Shaping a Minibinder Against a Bacterial NAD(P)H-Flavin Oxidoreductase

The surface that this minibinder covers on its target, a bacterial NAD(P)H-flavin oxidoreductase, has two main parts. One is a largely helical stretch where leucines and phenylalanines lie among charged and polar residues. The other is a short loop of proline, serines, phenylalanine and glycine. All structures and binding effects described here are inferred by computation rather than measured.

The target sequence is: MKFLDNDKIIEAFHFRHACKVFDGSKKLSEQDFRTILESARLSPSSFGFEPWNLLILRDKAVREKIFAPTWGGQDALKNASEFVIILARKNADLHPQSTYITHMMNDIHGLNAEAQSLRRGFFDTFQKDHFCFYNNDPKIFDWACKQCYIALGNMLSVAGLLGVDSLPIEGFNHAQVEEILADSGLLDSKHFGVAVMCAFGFRLNEPKHAKTRQSLESITRFV

The 93-residue starting binder is: GTDEAARAVEAALAARNGDYDAADIWQIMAKDLKLSPAAALEVAEALVERERARGDADPRLIRYYKLIVYFLENGAFGIVDGNYSDLEEYLNS

In silico complex, binder last:
Amino acid sequence: MKFLDNDKIIEAFHFRHACKVFDGSKKLSEQDFRTILESARLSPSSFGFEPWNLLILRDKAVREKIFAPTWGGQDALKNASEFVIILARKNADLHPQSTYITHMMNDIHGLNAEAQSLRRGFFDTFQKDHFCFYNNDPKIFDWACKQCYIALGNMLSVAGLLGVDSLPIEGFNHAQVEEILADSGLLDSKHFGVAVMCAFGFRLNEPKHAKTRQSLESITRFV
Amino acid sequence: GTDEAARAVEAALAARNGDYDAADIWQIMAKDLKLSPAAALEVAEALVERERARGDADPRLIRYYKLIVYFLENGAFGIVDGNYSDLEEYLNS
Repeated sequence: MKFLDNDKIIEAFHFRHACKVFDGSKKLSEQDFRTILESARLSPSSFGFEPWNLLILRDKAVREKIFAPTWGGQDALKNASEFVIILARKNADLHPQSTYITHMMNDIHGLNAEAQSLRRGFFDTFQKDHFCFYNNDPKIFDWACKQCYIALGNMLSVAGLLGVDSLPIEGFNHAQVEEILADSGLLDSKHFGVAVMCAFGFRLNEPKHAKTRQSLESITRFV
Repeated sequence: GTDEAARAVEAALAARNGDYDAADIWQIMAKDLKLSPAAALEVAEALVERERARGDADPRLIRYYKLIVYFLENGAFGIVDGNYSDLEEYLNS
């Protein structure tokens, strides 16, 4: 089944841009924002362990607290309809023996005890031998962030298809934002860290320039 | 090859007097024999057939080998959608 014509999809990707200035008078419909959130929820992840969580910042006071350390998202904090912090899980939840991994296999995937034991063994082998990050907290967090960026990419694409503007944000001081969120009771820093931020809304002005990209030929090789 | 690796797994399990599960079999394949997931799949498939062909076939052992086959084919490693609704049907086939 083909959901959209190819040219409409490409048009949406030309529409989508890094929206640096939002119209603060315009808000997303709840239906459109729920569709964007669903695109994240339905994203695939390594082992299906979904090591993400979405923190939706609608509280103006919280947005103000992270304003200074979030230099790449200051207009978005003031004017975007929605502001999302994507959190990634840490080793406390991603260790092969963790209660979170057990929850995912048992309650979400519906696996019996024998299957859970085997999958835990596979995840142990994956961490130790294949990707070599077993008990390496920075590498484990980076691996979890890679899964979060799959969800981010889907959210940005779906927003574009809905005619909603968005901004992915890495312009923030990671440690300062995490400290503020933890002090506010919004981040359990043993289990989660900040992977990336994104904002959704509507452009105040049209972008002055079309996208510049390398040619498709220069970035592809057929073998 | 595959037959040699299958025999090595069988010998290792014989030494354990039935004290093992599918995770132990996987550790023999991955750690002791250093099989890639692709090679382990081939070996596990062979082990199902080898055990079925025995006059004293062990249904519990066949089930463990089938678990390994299932997950190596259906998303043991990598980015997945996490659907395992057909597992019990497969194990009982």

Each mutant makes one or more swaps in the running best, which at first is the starting binder.

The first mutant is Tyr64Lys, in binder helix 4, where the tyrosine only grazes target Glu114. Per the model, the swap probably boosts affinity, and it is carried forward. The lysine forms a salt bridge with Glu114, replacing the one from binder Arg63, and binder Asp21 and Ala22 also gain contact with that glutamate. Position 64 may be the better place from which to offer it a positive charge.

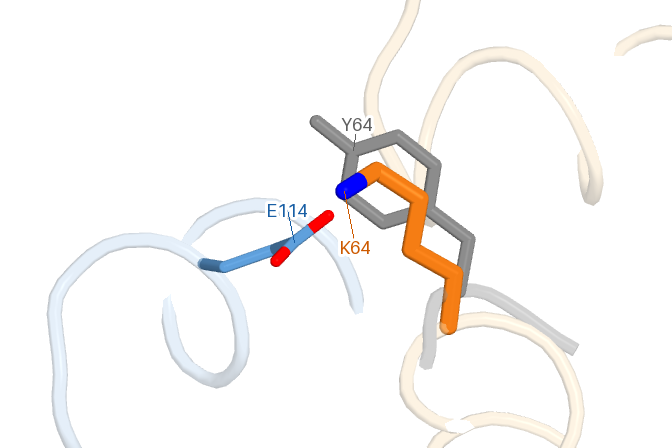
Tyr64Lys is shown beside target Glu114, with the old side chain gray, the new one orange and the target residue blue. Each close-up shows one of several predicted models, with close polar atoms joined by dashes; the discussion ignores those that don't recur across predictions.

Next comes Ala57Pro + Phe77Met + Leu87Ile. Ala57 has no lasting target contact, Leu87 skims target Leu111 and Ala115, and Phe77, in the loop after helix 4, nestles among target Phe47, Phe122, Phe126 and His130. With these swaps, the binder likely ranks alongside the running best in predicted binding, and none is kept. Met77 retains all those partners and adds target Thr125, suggesting that a flexible, nonpolar chain can stand in for the ring.

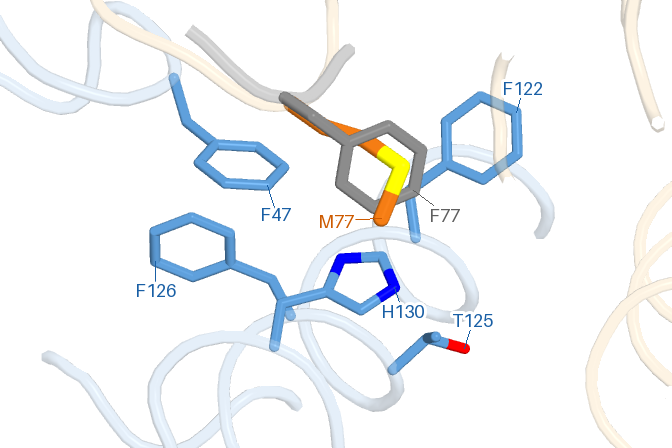
Phe77Met is shown with target Phe47, Phe122, Thr125, Phe126 and His130.

Ala23Asn + Phe77Met + Val80Ser revisits that aromatic cluster. Ala23, in helix 2, touches target Ser117, while loop residue Val80 rests on target Phe47 and shares a backbone hydrogen bond with target Ser45. Per the model, the combination probably impairs recognition of the target, and it is dropped. Asn23 and Ser80 keep their predecessors' contacts, but Met77 trades target Phe126 for Thr125, and binder Ile79 loses target Ile150. A less well seated loop may be responsible.

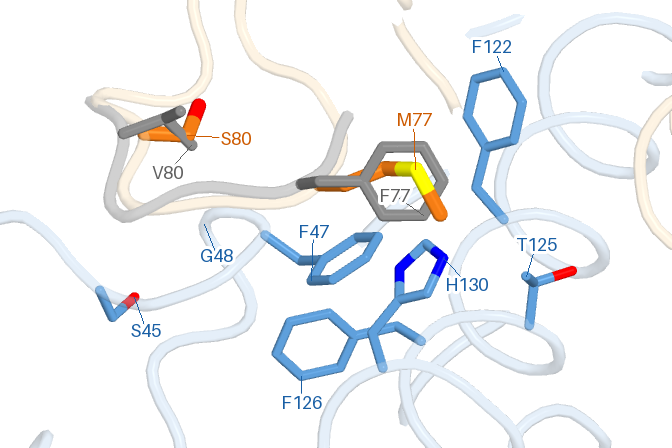
Phe77Met and Val80Ser appear with target Ser45, Phe47, Gly48, Phe122, Thr125, Phe126 and His130.

In Asp21Val + Leu67Gln + Phe77Ile, the outgoing aspartate hydrogen-bonds to target Ser117, the helix 4 leucine lies against target Glu114, Ala115 and Leu118, and the phenylalanine occupies the aromatic cluster. Per the model, these swaps probably lower affinity sharply, and they are discarded. No reliable placement of the binder emerges. Losing a hydrogen bond, making a packing residue polar and introducing a shorter, branched side chain could each contribute.

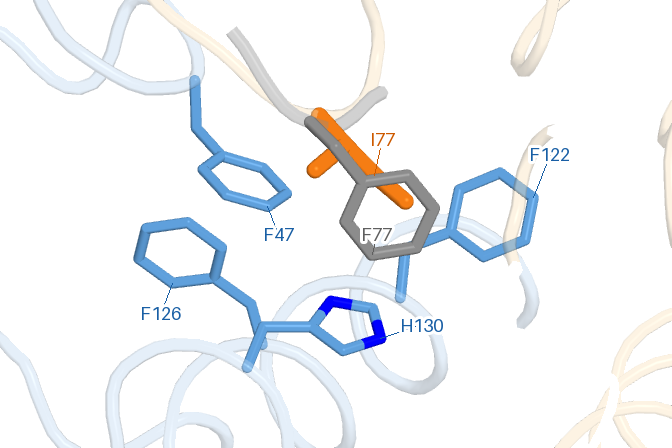
Phe77Ile is shown with target Phe47, Phe122, Phe126 and His130.

Val80Ser now appears alone, replacing the valine beside target Ser45 and Phe47. With this swap, the binder likely ranks below the running best in predicted binding, so valine stays. Serine preserves both contacts, yet binder Ile79 again loses target Ile150. In this version of the loop, the branched valine may help hold its neighbor in position.

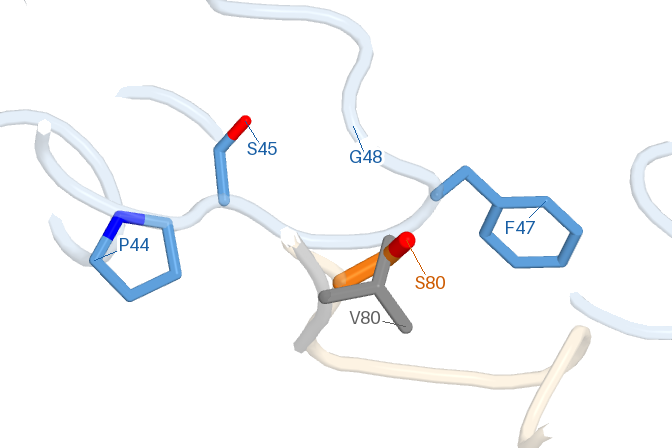
Val80Ser is shown with target Pro44, Ser45, Phe47 and Gly48.

Trp26Tyr + Phe71Tyr + Tyr84Asn changes three aromatic residues. Trp26, in helix 2, covers target Leu118, Gly121 and Phe122 and hydrogen-bonds to Thr125. Phe71, in helix 4, meets target Leu111, Ala115, Arg119 and Phe122, while loop residue Tyr84 touches target His109 and Leu111 and hydrogen-bonds to Arg119. Per the model, the mutant probably impairs recognition severely, and it is set aside. Its position on the target is uncertain. Smaller side chains at 26 and 84 may sacrifice packing, and a hydroxyl at 71 may be costly to bury.

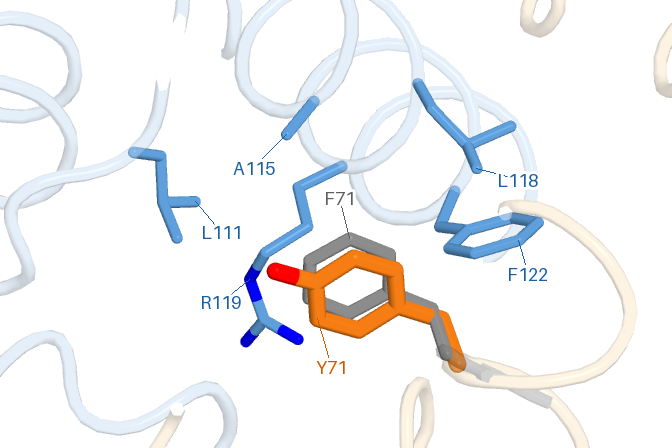
Phe71Tyr appears with target Leu111, Ala115, Leu118, Arg119 and Phe122.

Gly75Trp replaces a loop glycine that lightly brushes target Arg119. Per the model, it probably lowers affinity greatly, and glycine is retained. The tryptophan reaches target Phe47, Phe122, Thr125, Phe126 and His130, but binder Ala76 loses Phe122, binder Phe77 loses Phe47, and binder Asp21 loses its hydrogen bond to target Ser117. The large ring appears to compete for a surface already occupied, and the loop may also need glycine's flexibility.

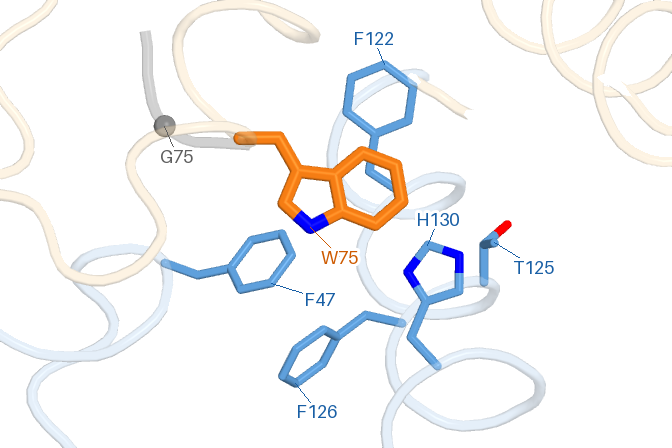
Gly75Trp is shown with target Phe47, Phe122, Thr125, Phe126 and His130.

Phe77Met + Gly82Val + Tyr84Phe falls within the same loop. Phe77 sits in the aromatic cluster, Gly82 scarcely reaches target His109, and Tyr84 engages target His109, Leu111 and Arg119. With these swaps, the binder likely ranks above the running best in predicted binding, and all three are carried forward. Val82 now rests against His109, Phe84 exchanges the hydrogen bond to Arg119 for packing, and Met77 touches only target Phe47 and Phe122. Added nonpolar contact around His109 and Arg119 may explain the gain, though no single swap can be credited.

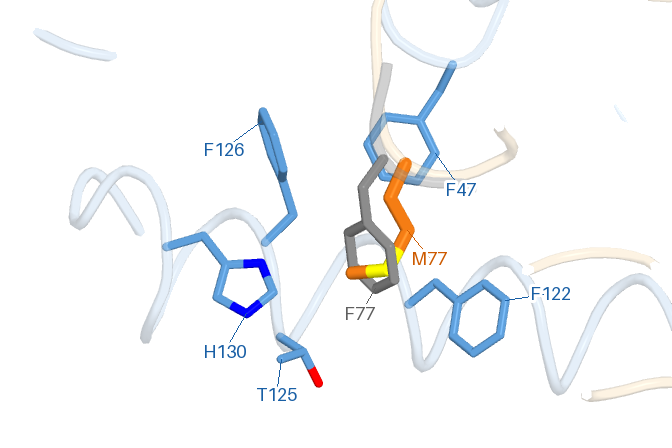
Phe77Met appears with target Phe47, Phe122, Thr125, Phe126 and His130.

In Ala23Asn + Ser36Asp + Val80Ser, the alanine touches target Ser117, Ser36 has no consistent partner, and the valine contacts target Ser45 and Phe47. Per the model, this mutant probably enhances recognition, and it becomes the running best. Asn23 stays on Ser117, Asp36 finds no partner, and Ser80 keeps the backbone bond but leaves Phe47. Binder Phe71 gains target Leu118, and binder Val82 gains target Gly48. Binder Ile79 holds on to target Ile150 this time, so the remodelled loop may accommodate a serine that was unfavorable earlier, or the other swaps may outweigh its cost.

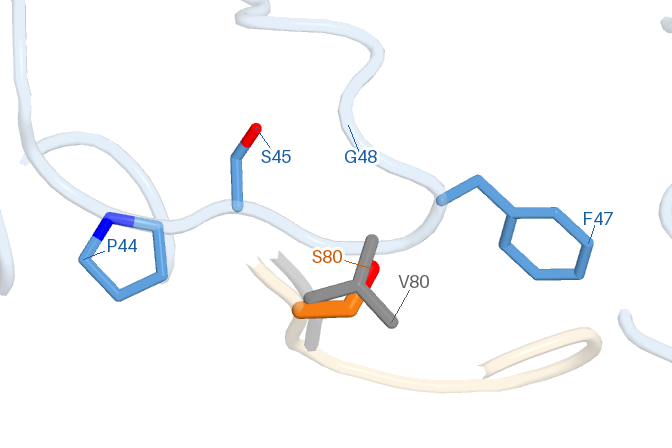
Val80Ser appears beside target Pro44, Ser45, Phe47 and Gly48.

Ile68Tyr + Leu72Gln + Leu87Trp alters helices 4 and 5. Ile68 contacts target Leu118, Leu72 contacts target Phe122, and Leu87 skims target Leu111 and Ala115. Per the model, the swaps probably lower affinity substantially, and they are dropped. Tyr68 adds Phe122 and Trp87 settles against target Leu111, Asn112 and Ala115, but Gln72 nearly loses Phe122 and binder Ile79 loses target Ser46. The added bulk may disturb the fit, and a polar amide may suit Phe122 less well than leucine does.

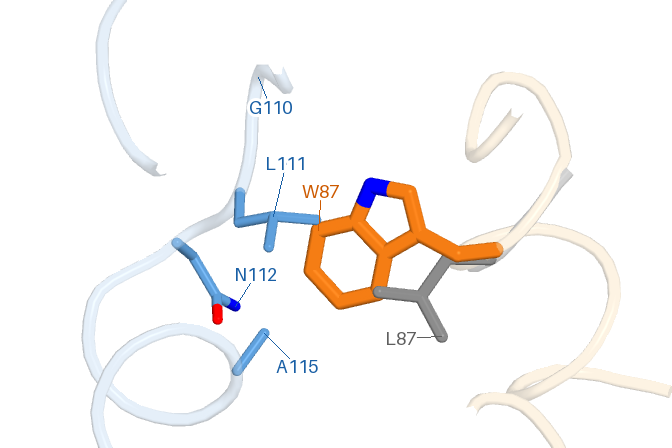
Leu87Trp is shown with target Gly110, Leu111, Asn112 and Ala115.

Glu45Arg reverses a charge in binder helix 3, at a position without lasting target contact. With this swap, the binder likely ranks level with the running best in predicted binding, and glutamate stays. The arginine finds no partner either, which may explain the indifference. Binder Lys64 gains packing against target Glu114, without evident benefit.

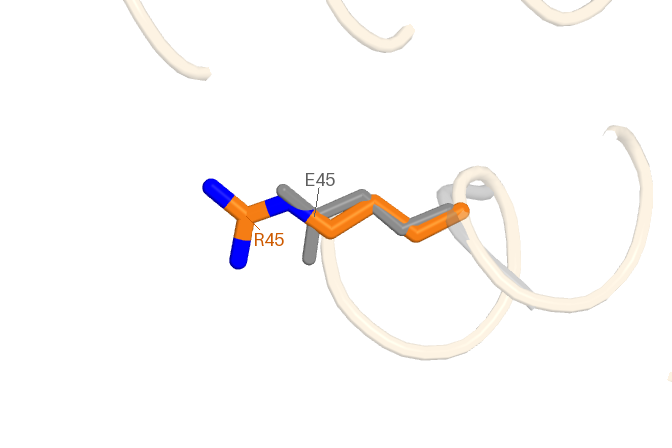
Glu45Arg is shown with no target residue near enough to draw.

Val69Ile enlarges a helix 4 residue that also lacks a regular target partner. Per the model, it probably leaves recognition intact, and the running best is unchanged. Ile69 remains outside the interface. Binder Asn23 and Lys64 gain packing against target Leu118 and Glu114, respectively, apparently to little effect.

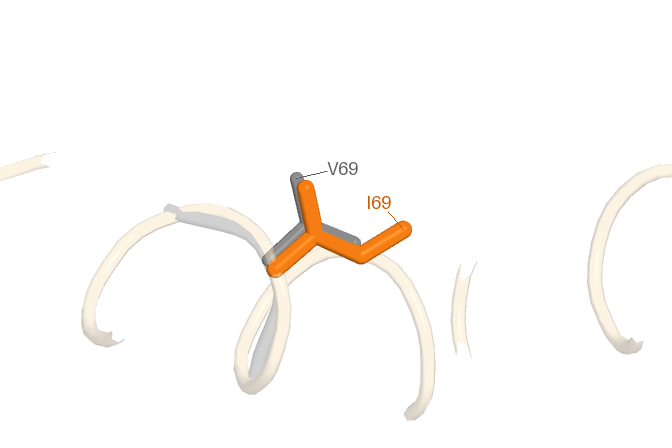
Val69Ile is shown without target residues, since none lies close enough.

In Leu72Val + Ile79Leu + Phe84Ala, Leu72 starts against target Phe122, Ile79 against target Pro44, Ser45, Ser46 and Ile150, and Phe84 against target His109, Leu111 and Arg119. Per the model, the set probably lowers affinity, and it is not kept. Val72 loses contact, Leu79 shifts to target Phe47 and Arg119, and Ala84 touches only target Gly110. Binder Phe71 also loses target Leu111 and Phe122. Smaller or differently branched side chains seem to let the interface slip into a poorer arrangement.

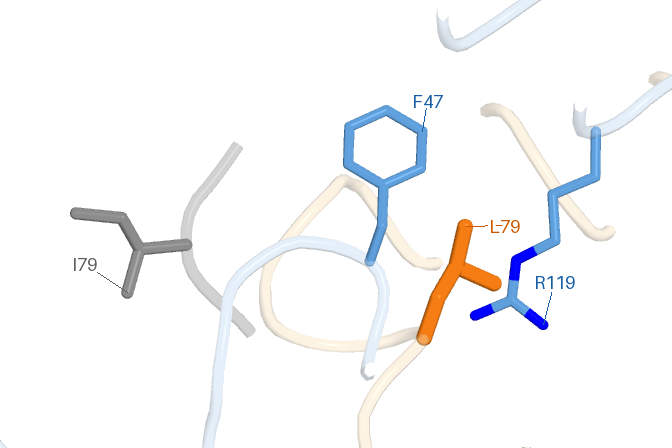
Ile79Leu is shown with target Phe47 and Arg119, with the old binder superimposed on the new pose.

In Arg63Ile + Leu67Met + Val82Ile, the arginine has no lasting target contact, Leu67 meets target Glu114, Ala115 and Leu118, and Val82 meets target Gly48 and His109. With these swaps, the binder likely ranks alongside the running best in predicted binding, so none is adopted. Ile63 has no partner, Met67 loses Leu118, and Ile82 adds target Phe47. Small gains and losses may cancel.

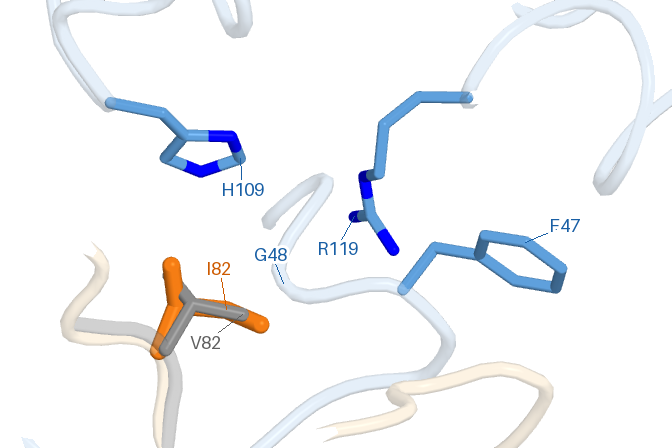
Val82Ile appears with target Phe47, Gly48, His109 and Arg119.

Trp26Tyr + Ala76Leu + Phe84Arg replaces the tryptophan bonded to target Thr125, a loop alanine with a backbone hydrogen bond to target Arg119, and the phenylalanine against target His109, Leu111 and Arg119. Per the model, the mutant probably impairs recognition severely, and it is discarded. No dependable bound structure is available to explain why. An arginine near Arg119 could be repelled, and although both mutants containing Trp26Tyr fare very poorly, that swap is never isolated.

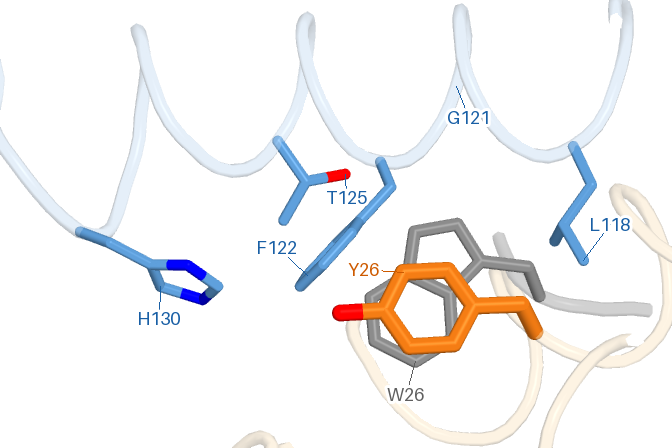
Trp26Tyr is shown with target Leu118, Gly121, Phe122, Thr125 and His130.

The best design overall carries Ala23Asn + Ser36Asp + Tyr64Lys + Phe77Met + Val80Ser + Gly82Val + Tyr84Phe. It ranks far above the starting binder in predicted binding, and its interface is modelled with confidence.

Its sequence is: GTDEAARAVEAALAARNGDYDANDIWQIMAKDLKLDPAAALEVAEALVERERARGDADPRLIRKYKLIVYFLENGAMGISDVNFSDLEEYLNS

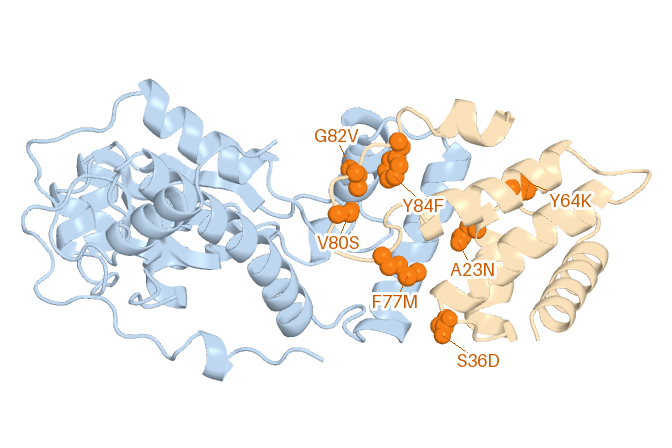
The whole final complex is shown with the target pale blue, the binder pale orange and the side chains that differ from the start as orange spheres.

Against this target, the predictions favor a nonpolar face, built from binder Trp26, Leu67, Ile68, Phe71 and Leu72, over target Leu118 and Phe122. Polar contacts border it: binder Asp21 and Trp26 hydrogen-bond to target Ser117 and Thr125, and binder Lys31 and Lys64 pair with target Asp129 and Glu114, respectively. Lysine at 64 is the only gain traced to a single swap.

In the binder loop, the predictions favor methionine or phenylalanine at 77, isoleucine at 79 reaching target Ile150, valine or isoleucine at 82, and an aromatic ring at 84. Backbone hydrogen bonds tie positions 78 and 80 to target Phe47 and Ser45, while the choice of side chain at 80 appears to depend on its neighbors. The predictions argue against tryptophan at 75 and, less certainly because those swaps come in groups, against shrinking the nonpolar anchors, making them polar, or adding bulk at 68 and 87.